# Side-chain edits in a minibinder against a Holliday-junction resolvase

The binder covered a surface of the Casjensviridae Holliday-junction resolvase formed by two helices, a short strand and their connecting loops. Aromatic and aliphatic side chains there made a hydrophobic patch, bordered by charged residues. The 80-residue minibinder met this surface with two helices of its own.

Target sequence: MTWLTDWRNVINGKPPRGDILPTDKHRVEKDVEQKWCAVAKRHGWKAYKFSSPGNSSVPDRMFIRNGFVFFIEFKRPGGKATDNQLEEHKELRRKGMIVWVIDYFDKEFAEWIFE

Starting binder sequence: NPNGHTREERRERIRMGYQRFLYLHGQLNQQEKEAIAQARADNADASPEDLQAKIDEIIDAFVALRDALEDALNEFVKSQ

Computed backbone of the complex, before any changes:
């Protein structure tokens, strides 16, 4: 059976069913982000909230350890990068950066990424 | 779950998938470098603007391929 994408399945500790509102979608995305960042920090990575004045399409987080830098854009389950985010990700990749778009949390995968 | 579903076995399958991804991603990066080098050689007489346009097409194509590979890895992890 293929693992079916559901934002509740990506996030440990499912939200109550009454949490599926526009503000709840933002909360679900924040929970995914926090879990990824917790793993990163346990493995000695800085997990900085990334922002650029005048550019709202930069990725959500910059991860740094031992001179390695990469970015993750977090989404609620099933969420996609916007067209503006995709264009910004292309520009970062042209500069040699790794940019991930992630709409789930998997403990084993996160452990391998940040090991 | 007795045989294929221990946390350690799942962890190992995810490791193998990620290592396969890293290998394929590196191959795409190398192929991109080679394609850009070939475009420079094939267009030595082009204006700088025309050459850069061809290079941008190559970069965009390889960005799309790496995006597809990332999507495939994400779907693989989710299926475990």
């Amino acid at each position: 059976m293929t693992w079916l994408t559901d934002w509740r399945n990506v996030i440990n500790g499912k939200p109550p069913r009454g949490d599926i509102l526009p503000t709840d979608k933002h909360r679900v995305e924040k929970d995914v982000e926090q879990k990824w960042c917790a793993v990163a920090k346990r493995h000695g990575w800085k997990a900085y909230k990334f922002s650029s004045p005048g550019n709202s399409s930069v990725p959500d987080r910059m991860f740094i350890r031992n001179g390695f830098v990469f970015f993750i854009e977090f989404k609620r389950p099933g969420g996609k990068a916007t067209d503006n985010q995709l264009e910004e990700h292309k520009e970062l990749r042209r500069k040699g950066m790794i940019v991930w778009v992630i709409d789930y949390f998997d403990k084993e995968f996160a452990e391998w990424i940040f090991e | 779950n007795p045989n294929g579903h221990t946390r350690e076995e799942r962890r190992e399958r995810i490791r193998m998938g990620y290592q396969r991804f890293l290998y394929l991603h590196g191959q795409l990066n190398q192929q991109e470098k080679e394609a850009i080098a070939q475009a420079r050689a094939d267009n030595a007489d082009a204006s700088p603007e025309d050459l850069q346009a061809k290079i941008d097409e190559i970069i965009d194509a390889f960005v799309a391929l790496r995006d597809a590979l990332e999507d495939a890895l994400n779907e693989f992890v989710k299926s475990q």

All structures and outcomes were computed by a model, and none was measured in an experiment. Each trial was made on, and compared with, the working design, meaning the best design up to that point.

## Trial 1: F21V

Phe21, in the binder's first helix, rested against target Trp100. With valine in its place, computed binding went down sharply. The model could not place the variant reliably, perhaps because valine is too short to cover the indole ring.

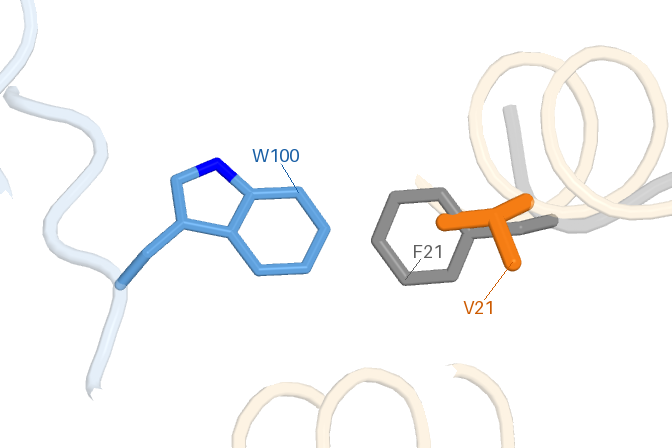
F21V beside target Trp100, with the old side chain in gray, the new one in orange and target residues in blue. Each close-up shows one of several predicted models, with close polar atoms joined by dashes; only those that persist from model to model count as bonds in the text.

## Trial 2: I14M+L73Y

Binder Ile14, in the first helix, touched target Glu108 and Phe109, while Leu73, in the second, touched target Trp100 and Phe109. The variant was a far poorer predicted binder. No dependable pose emerged. Tyrosine may have crowded the target's rings, although methionine could also have contributed.

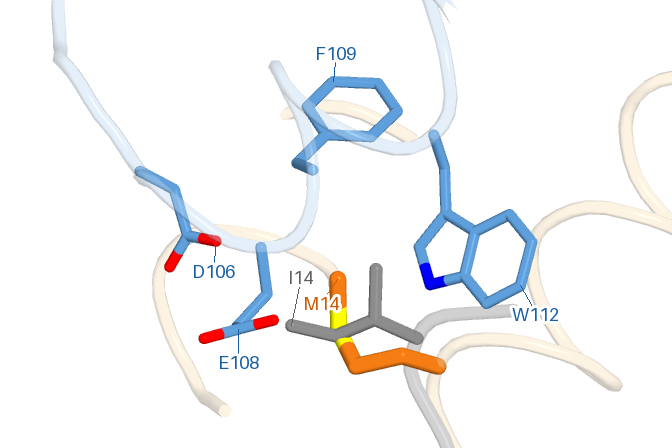
I14M near target Glu108, Phe109 and Trp112.

## Trial 3: E70H+N74D

On the second helix, Glu70 formed a salt bridge with target Arg93 and touched Trp100, and Asn74 hydrogen-bonded to target Tyr104. The pair was predicted to be very damaging. The binder's position became uncertain, plausibly because histidine removed a negative charge or aspartate removed a hydrogen-bond donor.

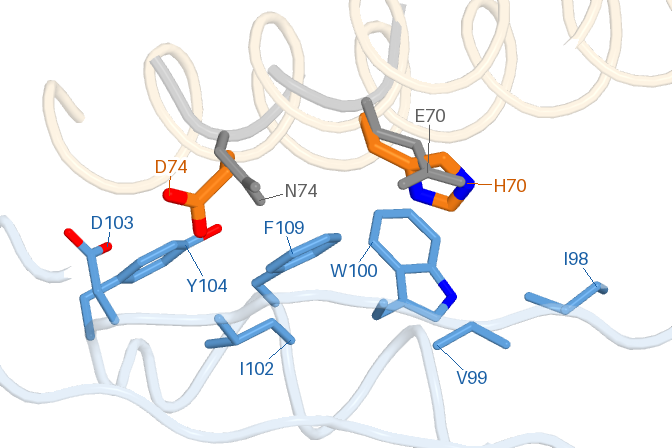
E70H+N74D with target residues including Trp100, Asp103 and Tyr104.

## Trial 4: F21L+L73F

Binder Phe21 and Leu73 both lay against target Trp100, and Leu73 also met target Phe109. The swap scored far below the working design and gave no reliable complex. Since composition was unchanged, the placement of hydrophobic bulk appeared to matter.

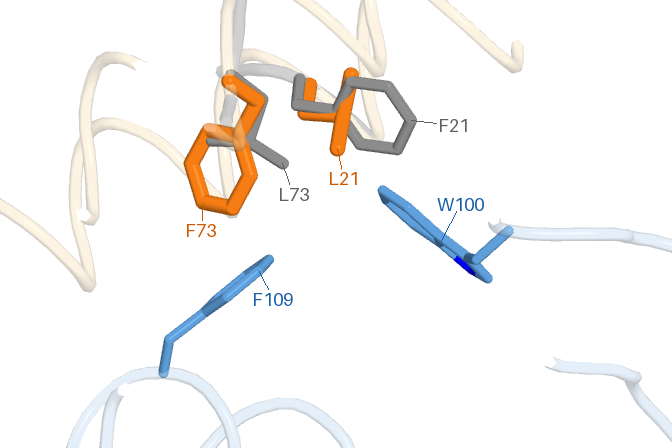
F21L+L73F beside target Trp100 and Phe109.

## Trial 5: D67S+L73M+K78Y

Along the second helix, Asp67 paired with target Arg93, Leu73 met target Trp100 and Phe109, and Lys78 paired with target Asp103 while touching Tyr104. By the model, the variant was much less likely to bind. Its pose was unresolved, so lost salt bridges could not be separated from altered packing as causes.

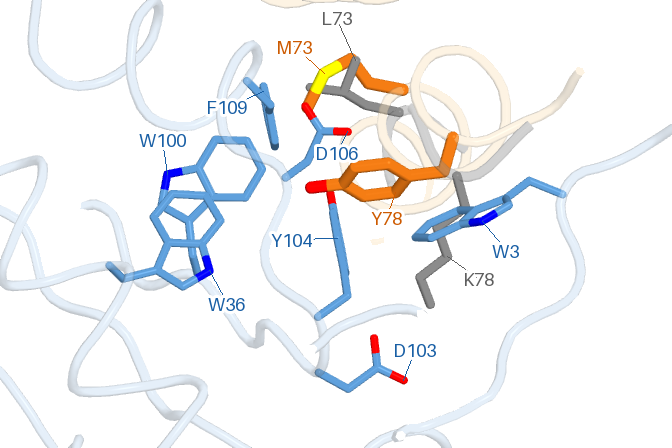
L73M and K78Y with target residues including Trp100, Asp103, Tyr104 and Phe109.

## Trial 6: R11I+I59E

Arg11, in the first helix, lay against target Glu108 and Trp112, making a salt bridge to the former and a backbone hydrogen bond with the latter. Ile59, in the second, touched target Arg94. Computed binding fell steeply, leaving no trustworthy pose. Isoleucine could not reproduce arginine's polar contacts, and any attraction of the new glutamate to Arg94 apparently did not compensate.

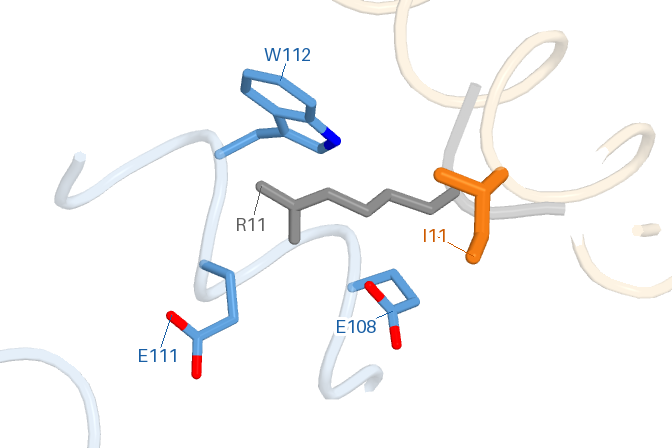
R11I near target Glu108, Glu111 and Trp112.

## Trial 7: R15L+L73Y+N74V

Arg15, in the first helix, leaned on target Trp112. Binder Leu73 met target Trp100 and Phe109, and binder Asn74 bonded to target Tyr104. This was a much poorer predicted binder, with no settled placement. Bulk at position 73 and loss of the amide at 74 were again possible causes.

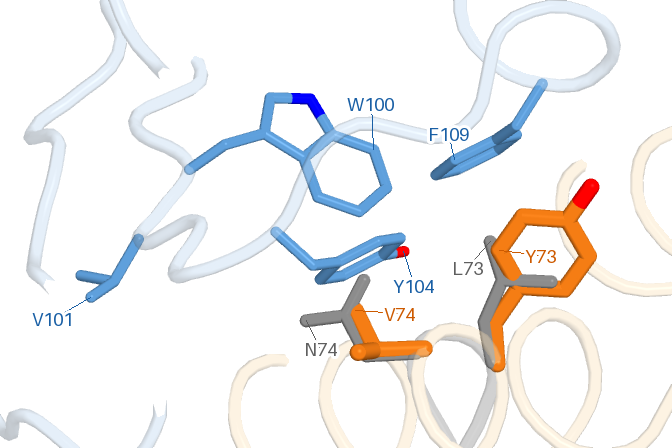
L73Y and N74V among target Trp100, Val101, Tyr104 and Phe109.

## Trial 8: K78F

Lys78, near the binder's C terminus, contacted target Asp103 and Tyr104. Phenylalanine was predicted to be tolerated, scoring about the same, and was not kept. The binder adopted a different pose, with Phe78 against target Trp3, Val10 and Pro16. These hydrophobic contacts may have offset the lost salt bridge.

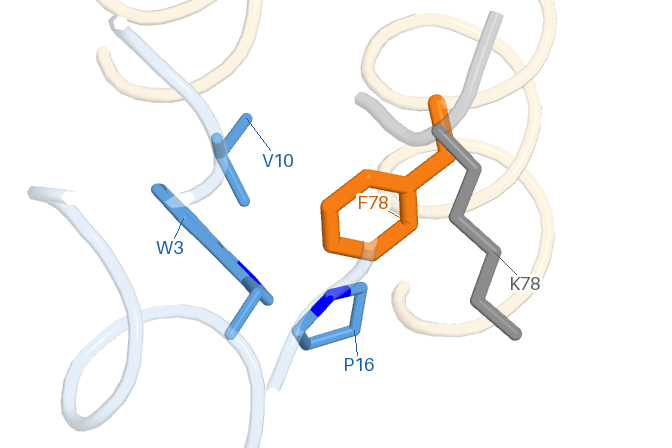
K78F with target Trp3, Val10 and Pro16.

## Trial 9: D67T

Binder Asp67 formed a salt bridge with target Arg93. Threonine made a better predicted binder, which replaced the start as the working design. Thr67 only grazed Arg93, while binder Leu65 gained contact with target Trp7. The charge may have been dispensable because binder Glu70 also paired with Arg93, but the contacts did not clearly explain the gain.

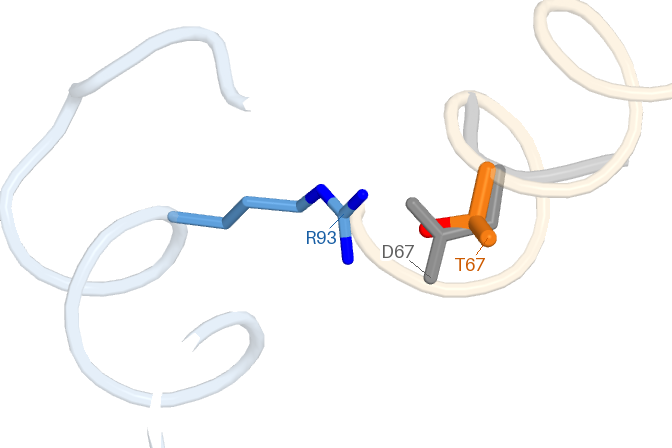
D67T beside target Arg93.

## Trial 10: Y18R+L65A+E75K

Tyr18, in the first helix, nestled against target Phe109, Trp112 and Ile113. In the second, Leu65 touched target Trp7 and Glu75 touched target Pro16. The variant scored far below the working design and could not be positioned with confidence. Putting a charge into Tyr18's hydrophobic site was a likely cost, though it was not tested alone.

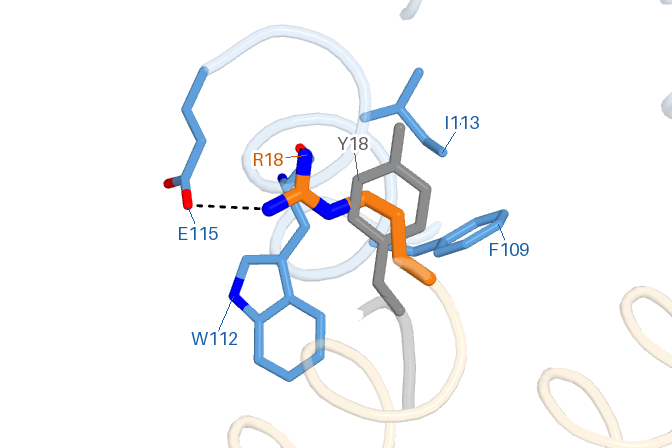
Y18R among target Phe109, Trp112, Ile113 and Glu115.

## Trial 11: R11L+R15P+A72L

Binder Arg11 engaged target Glu108 and, with binder Arg15, target Trp112. Ala72, in the second helix, brushed target Ile11. Computed binding went down. The pose changed, and none of the new residues held a consistent contact. Loss of the salt bridge, or proline's disturbance of the first helix, could have been responsible.

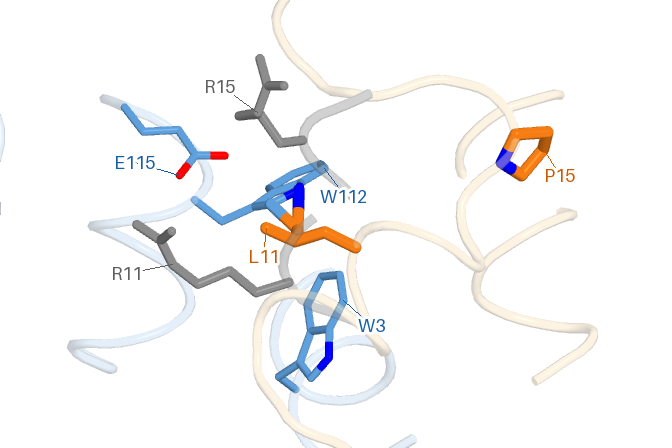
R11L and R15P with target Trp3, Trp112 and Glu115.

## Trial 12: V63K

Val63, in the second helix, sat against target Arg93 and Arg94. Lysine was predicted to be severely damaging. No convincing complex formed, probably because a long, positive side chain was repelled by the two arginines.

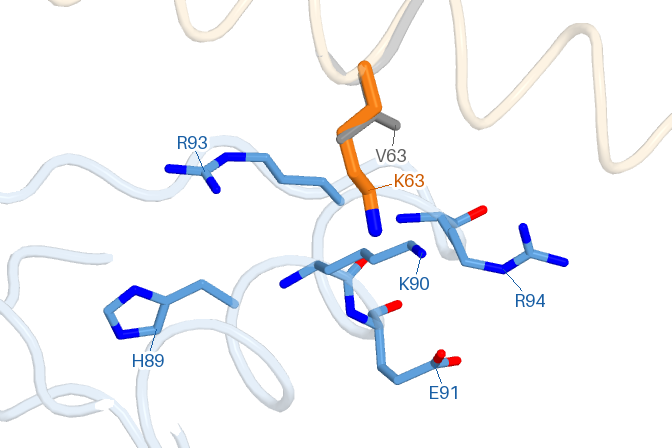
V63K near target Lys90, Arg93 and Arg94.

## Trial 13: D71Y+L73T

Asp71, in the second helix, had no stable target contact, whereas Leu73 touched target Trp100 and Phe109. Computed binding went up greatly, and both edits entered the working design. Thr73 retained both partners, and Tyr71 found no lasting one. Binder Ile14 gained target Trp112, and binder Leu65 left target Trp7. A smaller residue at 73 may have let the helices seat better, consistent with the losses seen with larger ones, but neither edit was isolated.

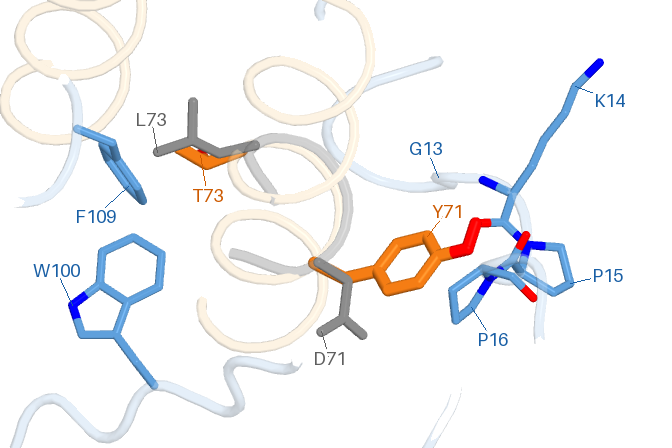
D71Y+L73T with target residues including Pro15, Pro16, Trp100 and Phe109.

## Trial 14: Y18M+R20Y+V77H

Binder Tyr18 touched target Phe109, Trp112 and Ile113, while nearby Arg20 had no regular partner. Val77, in the second helix, met target Tyr104, Asp106 and Phe109. The model judged the variant far less likely to bind and gave no firm pose. Removing the ring at 18 or adding a larger, polar one at 77 may have spoiled the fit around Phe109.

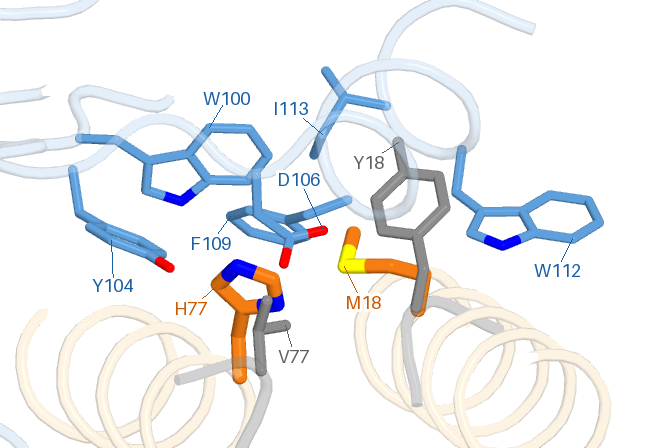
Y18M and V77H with target residues including Tyr104, Phe109 and Trp112.

## Trial 15: F76Y

Phe76, in the second helix, made no persistent contact with the target. The variant scored about level with the working design and was not retained. Tyr76 likewise found no partner, which probably explained why the added hydroxyl mattered little.

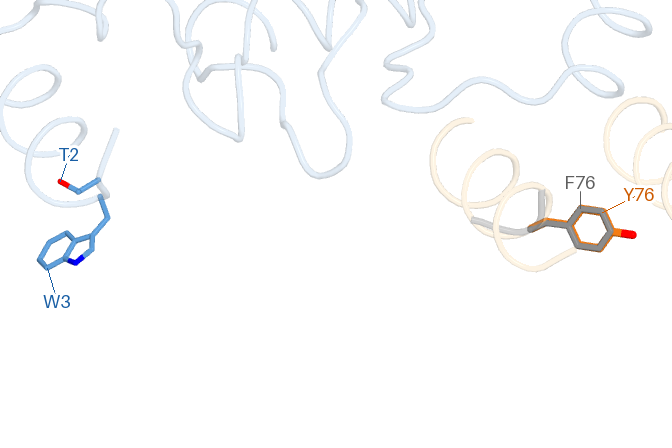
F76Y with target Thr2 and Trp3.

## Trial 16: R15G+N29L+E75D

Binder Arg15 lay against target Trp112. Asn29, in the first helix, and Glu75, in the second, had no consistent contacts at this stage. The combination was predicted to be advantageous and became the working design. Gly15 only skimmed target Trp112, as Leu29 did target Gly96. Binder Phe21 gained target Ile98, binder Arg66 hydrogen-bonded to the backbone of target Arg93, and binder Glu70 added packing against that arginine. Binder Ile14 lost target Trp112. The benefit may therefore have been indirect, and could not be assigned to one edit.

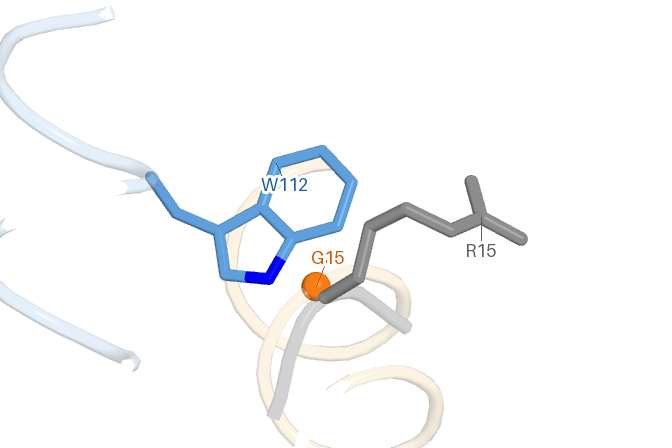
R15G beside target Trp112.

## Trial 17: Q19R+N74Q

Gln19, in the first helix, lightly touched target Trp112. Binder Asn74 hydrogen-bonded to target Tyr104 and the backbone of target Val101. Computed binding was essentially unchanged, and the edits were not kept. Arg19 stayed marginal, while Gln74 preserved both bonds and reached target Trp100. Binder Ile14 regained target Trp112, but binder Tyr71 and Val77 lost target Val101 and Tyr104, respectively. Keeping the amide probably made the change tolerable.

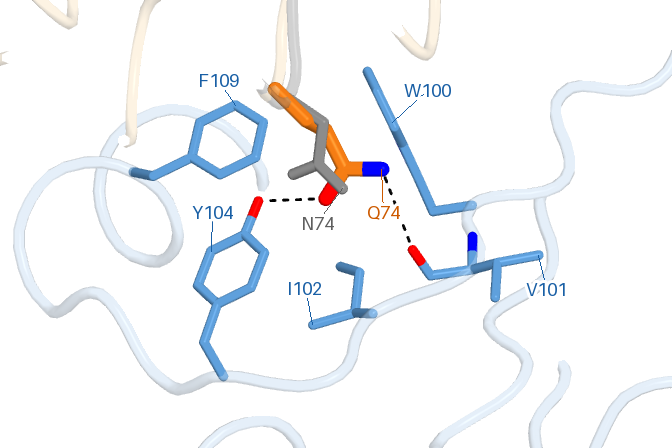
N74Q with target residues including Trp100, Val101 and Tyr104.

## Final design: R15G+N29L+D67T+D71Y+L73T+E75D

The best design overall came from trial 16 and included the edits of trials 9 and 13. It was a far better predicted binder than the start, with a confidently modelled interface.

Final binder sequence: NPNGHTREERRERIGMGYQRFLYLHGQLLQQEKEAIAQARADNADASPEDLQAKIDEIIDAFVALRTALEYATNDFVKSQ

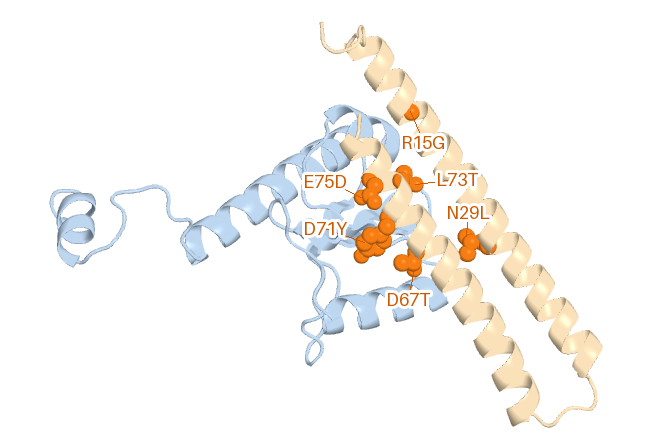
The final complex, with the target in pale blue, the binder in pale orange and side chains that differ from the start as orange spheres.

## What the predictions favored

The predictions favored close hydrophobic cover of target Trp100, Phe109 and Trp112, supplied by binder Ile14, Tyr18, Phe21 and Val77. Aromatic rings appeared to suit binder positions 18 and 21, and a compact side chain position 73. In the final complex, binder Thr73 touched target Trp100, and binder Tyr71 touched target Val101.

Around this patch, the favored design complemented the target's charges. Binder Asp56, Asp60 and Glu70 paired with target Arg93 or Arg94, supported by nonpolar Ile59 and Val63 and by hydrogen bonds from Arg66 and Thr67. Binder Arg10, Arg11 and Lys78 paired with target Asp106, Glu108 and Asp103, respectively. An amide at binder position 74 bonded to target Val101 and Tyr104.

The clearest changes to avoid, each predicted to be very damaging alone, were valine at binder position 21 and lysine at 63. Combined edits argued more tentatively against enlarging position 73, replacing Tyr18 or Arg11, and removing the amide at 74.